Side chains at the interface of a minibinder and a dehydratase

The target is a dehydratase from Bacillaceae, and the sequence shown may be one domain of the protein.

Target sequence: MGVDRYWDDYNVGEIFTTTGRTVTDSDIRMFFGATDASHPAHVDAEYCKQHPFGKIVVPGALTIGIVDGFVLRDVVSQRLKIAHYGYDKIRFLRPVCPGDTIFLEVKVLDKKERNEEFGVVTFEYKVKNQKNESVAIIHDLQMIEKRQVKEK

The starting design is a helical minibinder of 65 residues: GLSLSEQFNIFFKKYGDLKEELALLESAGDDSEESQERMASIRRQMAELERKHPKLYIYYLQLFI

Modelled complex:
């Protein structure tokens, strides 16, 4: 359920936020199980002590996957025809650690009509932690069904 | 002096803040001379930090494996 917005319903410049989600060691283990992404920085606390940051870090790709979870629940419709067109920018700024809570500040950067049935919305996500620090910036392009004039 | 951890935290905050500002300016699409000069200044500051502190820069990059 959640969001039920056609391409037409997004306004360039609008800003909204999602709810938070705490990232856990279990998330890293499930991501590792699905992807074989087993770098010791994600799972080995003694390895991490050799680094001046000193803590386990969440894989950047896992953070992107969690962001897509917010997108599917809070940014785009699960009822309408939607396709993930691509990413134009992904920038990691600060690490995410197990126990951190992240959420999105979403901005509609741009809309481009594609044809009579679909348009592309470019979203900017500031991925923020519980300290309100930006941990990543993402430009996500979603191809979204347009409203047919007679539908509401 | 400063411990490695303290040196890293200073680098990490400064470089991360510059990287964030650059990304936001790039996405804003402001073609003004002022915006372009700020982006050029940020790029120069980031490049200088990378050159002056190559090991701290590698540590920073390693956070995003």
């Amino acid at each position: 359920m959640g969001v039920d917005r056609y391409w037409d319903d997004y306004n360039v410049g609008e800003i909204f936020t999602t709810t938070g989600r705490t990232v856990t060691d279990s998330d890293i283990r499930m991501f590792f199980g699905a992807t074989d992404a087993s770098h010791p920085a994600h799972v080995d606390a003694e390895y991490c002590k050799q680094h001046p940051f000193g803590k386990i870090v969440v894989p950047g790709a896992l953070t992107i996957g969690i962001v897509d979870g917010f997108v599917l629940r809070d940014v785009v419709s699960q009822r309408l025809k939607i396709a993930h067109y691509g990413y134009d920018k992904i920038r990691f700024l600060r690490p995410v650690c197990p126990g951190d809570t992240i959420f999105l500040e979403v901005k509609v950067l741009d809309k481009k009509e594609r044809n009579e049935e679909f348009g592309v919305v470019t979203f900017e996500y500031k991925v923020k932690n519980q300290k309100n620090e930006s941990v990543a910036i993402i430009h996500d392009l979603q191809m979204i069904e347009k409203r047919q004039v007679k539908e509401k | 002096g400063l411990s490695l951890s303290e040196q890293f935290n200073i680098f990490f905050k400064k470089y991360g803040d510059l990287k964030e500002e650059l990304a936001l300016l790039e996405s804003a699409g402001d073609d003004s001379e002022e915006s372009q000069e700020r982006m050029a200044s940020i790029r120069r500051q980031m490049a200088e930090l990378e050159r002056k502190h190559p090991k701290l820069y590698i540590y920073y990059l390693q956070l995003f494996i």

The binder meets the target with its first and third helices and its C-terminal residue. Early in the first helix, Leu4, Ser5 and Phe8 sit against a target loop made of His51, Pro52 and Phe53. Further along, Phe12, Asp17, Lys19 and Glu20 follow the target stretch from Phe92 to Pro95, and the helix ends over strands bearing Lys89, Glu124, Lys126 and Ile137. The third helix, from Tyr59 to Phe64, spans the His51 loop and the Phe92 to Pro95 stretch, while the terminal Ile65 reaches the target's His39 and His42.

All structures and outcomes here are computed rather than measured, with each substitution judged by how a model rates the predicted interface. Each variant is built on and compared with the best design so far, called the reference, and every substitution is in the binder.

The first variant combines Gly16→Trp and Ile65→His, and its predicted binding is weaker. Gly16, in the first helix, only grazes the target's Leu93 and Arg94, whereas tryptophan lies against both. At the C-terminus, histidine stays in contact with the target's His39 and His42 and makes a hydrogen bond to His39, but the backbone hydrogen bond to His42 is lost. Either the bulky indole or the altered terminus could be responsible. The starting design remains the reference.

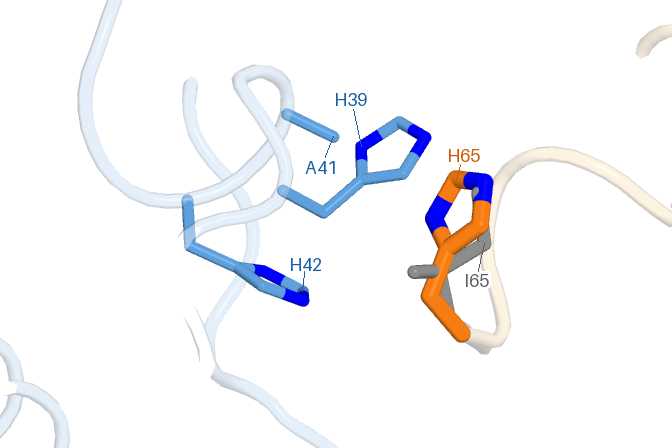
Ile65→His beside the target's His39, Ala41 and His42, with the old side chain in gray, the new one in orange and target residues in blue. The close-ups each come from a single predicted structure, whose polar contacts are dashed; some don't hold up in repeat predictions, and the text doesn't count them.

Gln62→Glu, in the third helix, is expected to enhance affinity. Both side chains rest against the target's His51, and they have nearly the same shape. A carboxylate may be a better neighbor for an imidazole, which can carry a positive charge, although no new bond appears. Elsewhere, the binder's Ala23 and Glu26 lose their hydrogen bond and salt bridge to the target's Lys89, so the contacts do not readily explain the gain. Glu62 is carried forward.

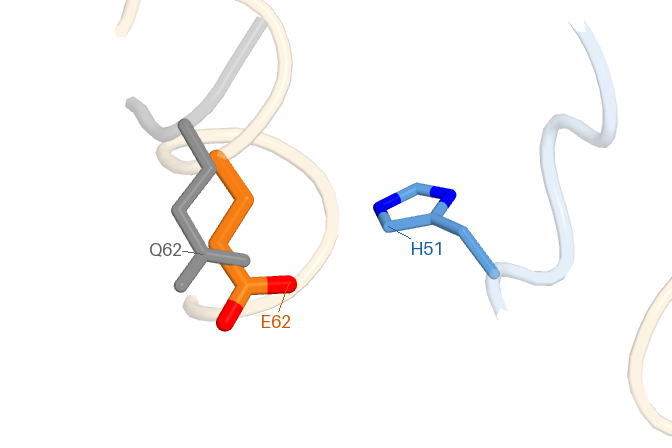
Gln62→Glu next to the target's His51.

With Phe12→Met and Ala23→Val together, predicted binding is much stronger. In the current reference, Phe12 touches the target's Phe53 and Pro95, and the more flexible methionine keeps both partners. Ala23 touches the target's Leu93, while valine instead reaches Arg91 and Ile137 on the strands. The binder's Ser27 loses a hydrogen bond to the target's Glu124, and its Phe64 comes away from Pro95. Valine may fill the space over the strands more fully, or methionine may settle more easily into its nonpolar site, but their contributions cannot be separated. Both enter the reference.

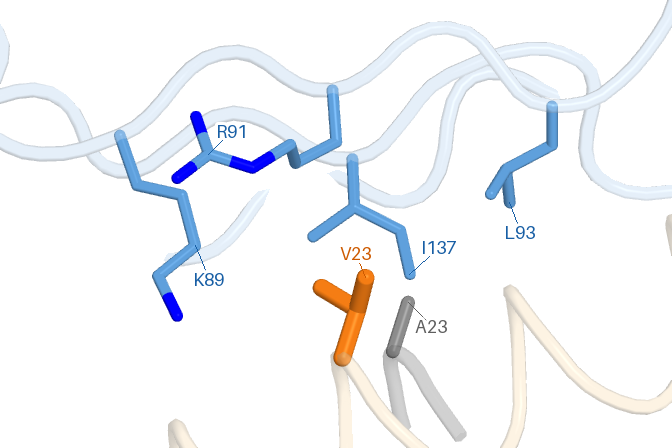
Ala23→Val among the target's Lys89, Arg91, Leu93 and Ile137.

Tyr59→Ala is predicted to be neutral. Tyr59, in the third helix, lies against the target's His51 and Pro52 and forms a hydrogen bond to His51 through its own backbone. Alanine preserves all of this, which suggests that the main chain and the base of the side chain do the work and the ring adds little. The reference keeps tyrosine.

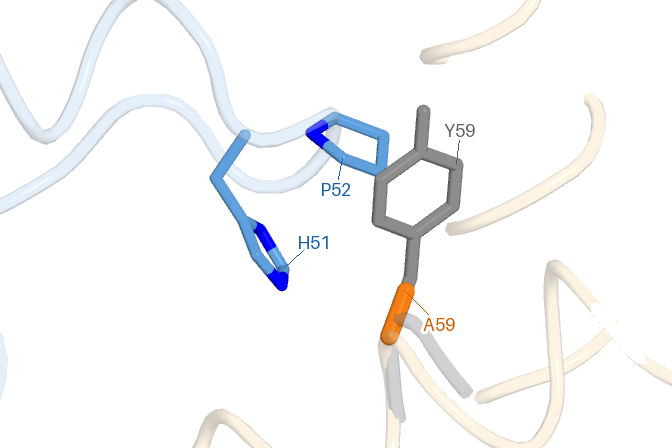
Tyr59→Ala beside the target's His51 and Pro52.

Leu4→Met leaves predicted binding essentially unchanged. Near the start of the first helix, either residue leans on the target's Pro52. The two are nonpolar and similar in size, and the proline ring seems to accept a branched or an unbranched neighbor equally well. Leu4 stays.

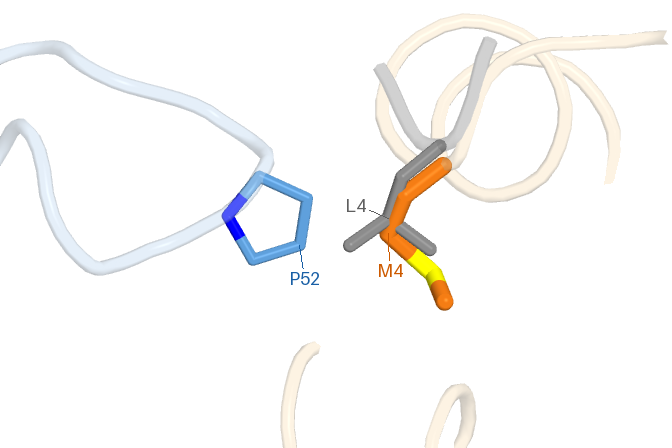
Leu4→Met next to the target's Pro52.

The pair Tyr59→Ser and Phe64→His is expected to reduce affinity. Serine retains the tyrosine's contacts with the target's His51 and Pro52, including the backbone hydrogen bond. Histidine retains the phenylalanine's contacts with Phe92, Leu93 and Arg94 and adds Pro95, and the binder's Ile65 gains a backbone hydrogen bond to the target's Gly60. Since position 59 tolerates alanine, suspicion falls on placing a polar ring against a largely nonpolar surface at position 64. Serine is less favorable in a helix than alanine, however, and may share the cost. Neither substitution is kept.

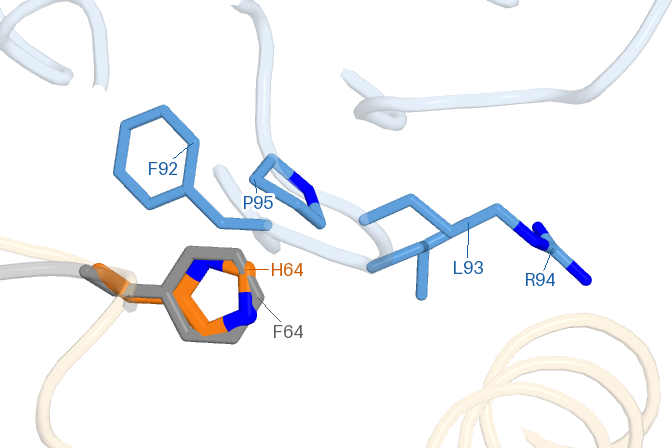
Phe64→His against the target's Phe92, Leu93, Arg94 and Pro95.

For Glu20→Met, predicted binding is reduced. Glu20, in the first helix, lies along the target's Leu93 while its carboxylate forms a salt bridge with Arg94 and a hydrogen bond with Ser134. Methionine keeps only the Leu93 contact. In addition, the binder's Lys13 now sits close to the like charge of Arg94, and its Leu24 parts from the target's Ile137. The site appears to need the polar tip as well as the carbon chain, and the reference retains Glu20.

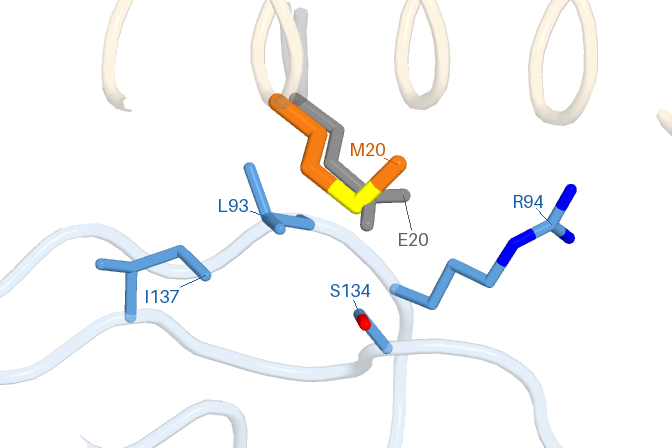
Glu20→Met near the target's Leu93, Arg94, Ser134 and Ile137.

Phe8→Gln is predicted to be deleterious. The phenyl ring spans the target's His51, Pro52 and Phe53, but glutamine reaches only Pro52. The binder's Phe64 regains contact with the target's Pro95, evidently without making up the difference. A loop presenting these rings probably favors a broad nonpolar face over a slender amide, so Phe8 remains.

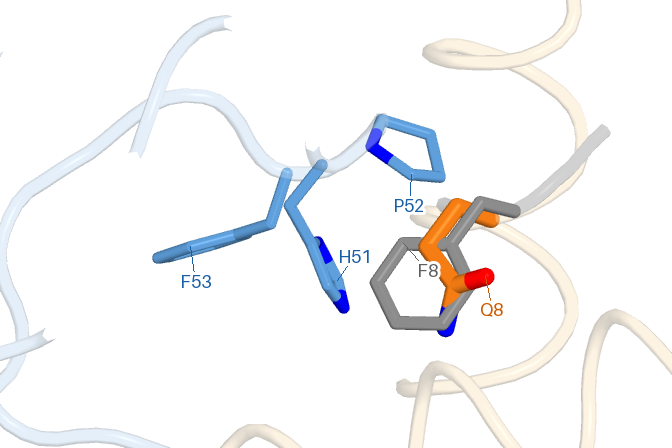
Phe8→Gln beside the target's His51, Pro52 and Phe53.

Predicted binding is improved by Gly16→Ala. Where glycine hardly reaches the target's Leu93 and Arg94, the new methyl group rests against Arg94. It plausibly fills a small gap, and alanine also stabilizes a helix better than glycine does. Ala16 joins Met12, Val23 and Glu62 in the reference.

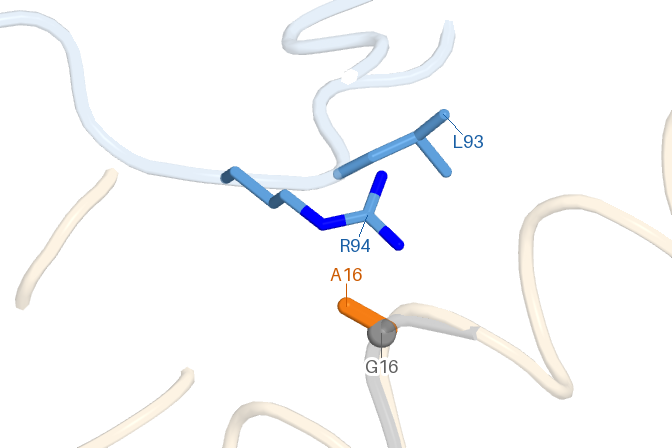
Gly16→Ala near the target's Leu93 and Arg94.

Ser27→Val gives weaker predicted binding. In the current reference, Ser27 sits at the far end of the first helix and forms hydrogen bonds with the target's Lys89 and His139. Valine touches the same residues but cannot bond to them through its side chain. Covering polar groups without offering them a partner is a likely source of the penalty, and serine is retained.

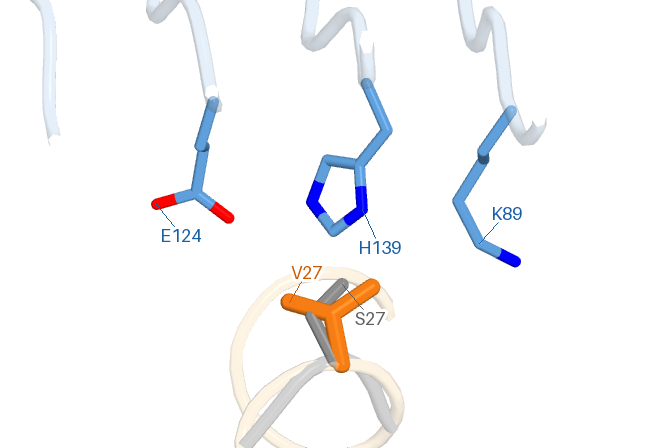
Ser27→Val among the target's Lys89, Glu124 and His139.

Ala16→Tyr is expected to reduce affinity sharply. Tyrosine extends the alanine's contact with the target's Arg94 to Leu93 and Pro95. At the same time, the binder's Met12 loses Pro95 and its Phe64 gains it. The ring probably takes more room than the gap offers and disturbs its neighbors, a reading consistent with the earlier variant containing Trp16. Touching more of the target need not mean fitting it better. The reference keeps Ala16.

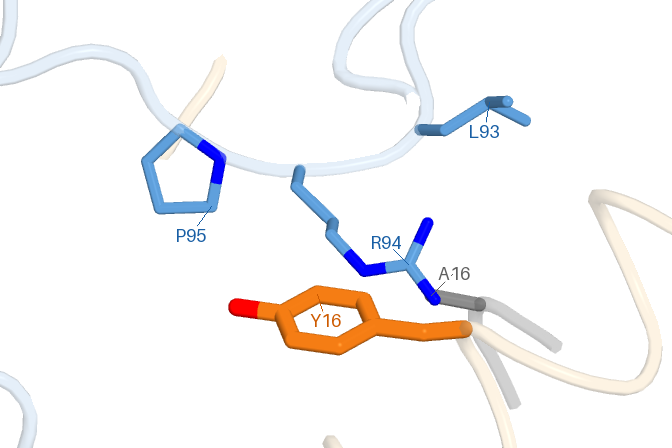
Ala16→Tyr against the target's Leu93, Arg94 and Pro95.

Asp17→Asn makes no appreciable difference to predicted binding. The aspartate's salt bridge with the target's Arg94 becomes a hydrogen bond to the same residue. A neutral polar partner seems sufficient here, perhaps because the binder's Glu20 still supplies a negative charge to that arginine. Asp17 stays in place.

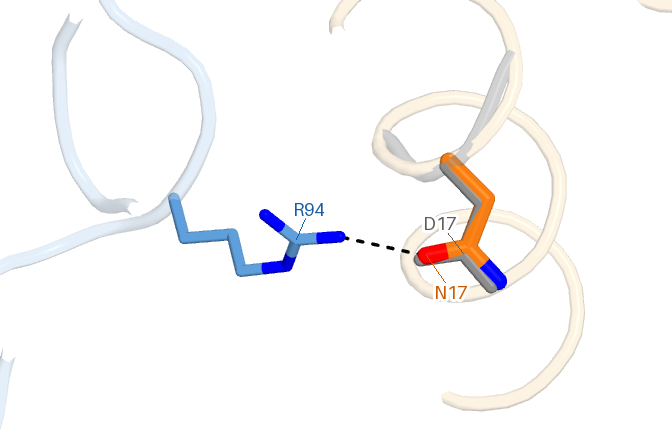
Asp17→Asn next to the target's Arg94.

With Leu63→Tyr, predicted binding is much weaker. Leu63, in the third helix, nestles among the target's His51, Phe53 and Pro95. Tyrosine keeps these contacts and reaches on to Val57, but the binder's Phe8 and Met12 both lose touch with Phe53. The longer side chain appears to disrupt a nonpolar cluster in which leucine leaves room for its neighbors. The variant is set aside.

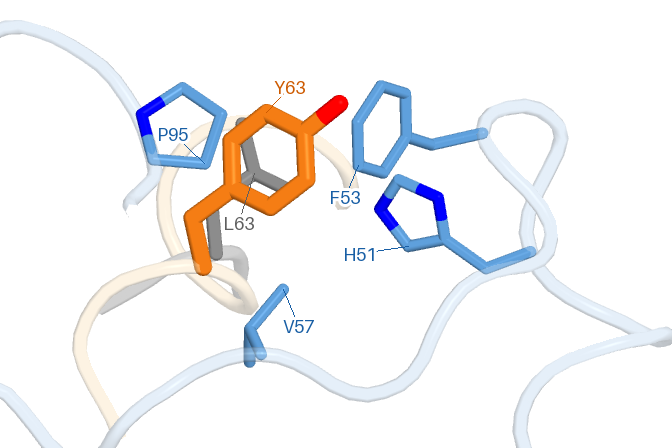
Leu63→Tyr among the target's His51, Phe53, Val57 and Pro95.

Combining Glu20→Gly with Leu63→Phe is predicted to be strongly deleterious. Glycine gives up the salt bridge to the target's Arg94 and the hydrogen bond to Ser134, and only skims Leu93 and Ile137. Phenylalanine, like tyrosine, adds Val57 to the leucine's partners, and the binder's Ile65 loses its backbone hydrogen bond to the target's His42. Both positions have already fared poorly with single substitutions, so both may contribute, in unknown proportions. The reference is unchanged.

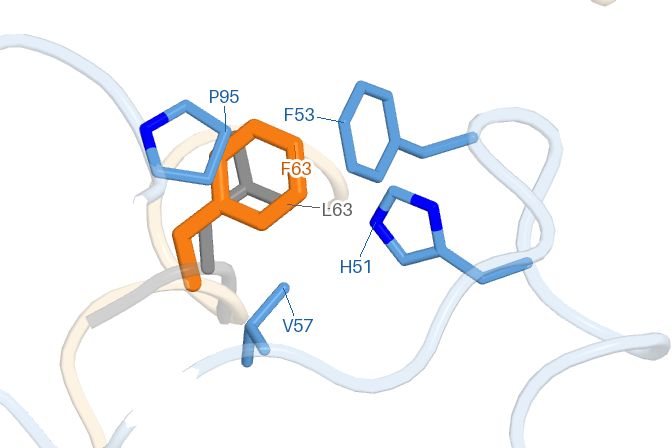
Leu63→Phe among the target's His51, Phe53, Val57 and Pro95.

Predicted binding falls steeply when Phe8→Tyr is paired with Glu62→Leu. Tyrosine covers the target's His51, Pro52 and Phe53 as phenylalanine does, while leucine makes no consistent contact with the target, abandoning the glutamate's place against His51. That is the visible loss, and it agrees with the earlier gain from Glu62, but the added hydroxyl at position 8 could also be costly. Neither substitution is carried forward.

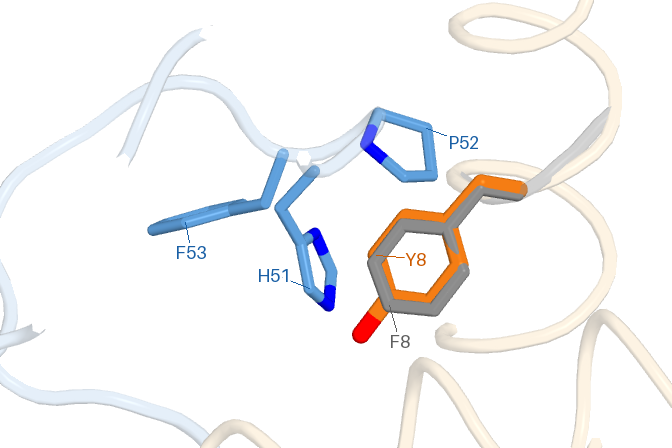
Phe8→Tyr beside the target's His51, Pro52 and Phe53.

Phe8→Lys is expected to cause a large drop in affinity. Like glutamine, lysine touches only the target's Pro52, and here the disturbance spreads. The binder's Leu4 and Ser5 lose their hold on Pro52, and its Tyr59 loses the backbone hydrogen bond to His51 while gaining contact with Phe53. A flexible, charged side chain seems unable to support this part of the interface as the ring does. The reference keeps Phe8.

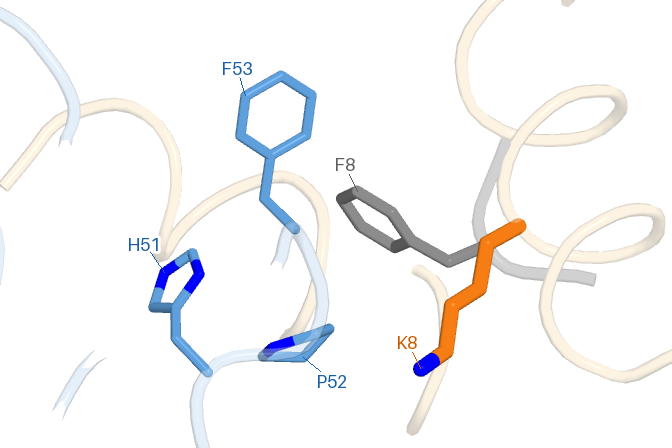
Phe8→Lys beside the target's His51, Pro52 and Phe53.

Ala16→Ser is predicted to be neutral. Serine maintains the contact with the target's Arg94 and adds a hydrogen bond to it, with no net benefit. Set beside glycine, alanine and the aromatic residues, this suggests that a small side chain matters more here than its polarity. Alanine is retained.

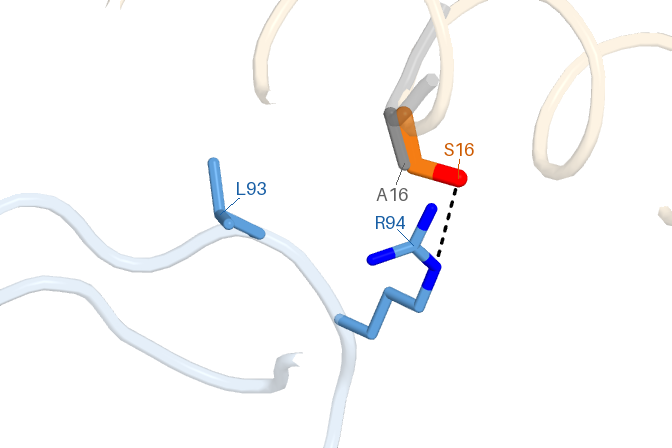
Ala16→Ser near the target's Leu93 and Arg94.

The best design overall carries Phe12→Met, Gly16→Ala, Ala23→Val and Gln62→Glu. Its predicted binding is much stronger than that of the starting design, and its interface is modelled with confidence.

Final sequence: GLSLSEQFNIFMKKYADLKEELVLLESAGDDSEESQERMASIRRQMAELERKHPKLYIYYLELFI

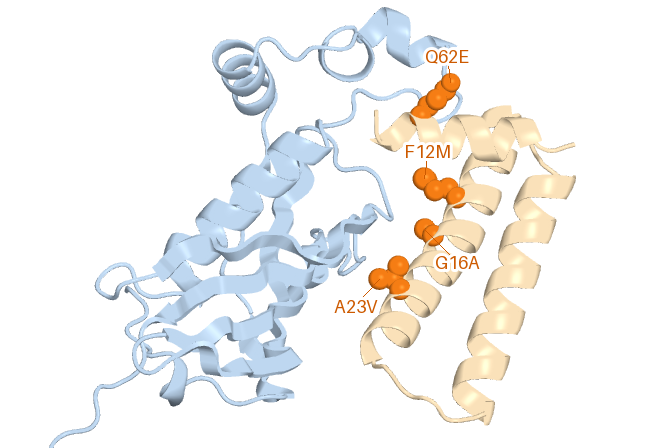
The whole final complex, with the target in pale blue, the binder in pale orange and the side chains that differ from the start as orange spheres.

Against this target, the predictions favor a closely fitted nonpolar cluster around its His51, Pro52, Phe53 and Pro95, with phenylalanine at binder position 8 and leucine at 63. Met12 in that cluster and Val23 over the target's Arg91 and Ile137 are favored as a pair. Phenylalanine at 64 is the safer choice along Phe92 to Arg94, though it is only changed in combination. Around the cluster, the predictions favor glutamate at 62 beside the target's His51, glutamate at 20 for Arg94 and Ser134, and serine at 27 for Lys89 and His139. Position 16 does best with a small side chain, alanine or serine, against Arg94.

There is latitude for methionine at binder position 4, asparagine at 17 and alanine at 59. The predictions argue against aromatic bulk at 16 or 63, a flexible polar or charged residue at 8, and nonpolar replacements for the hydrogen-bonding side chains at 20 and 27.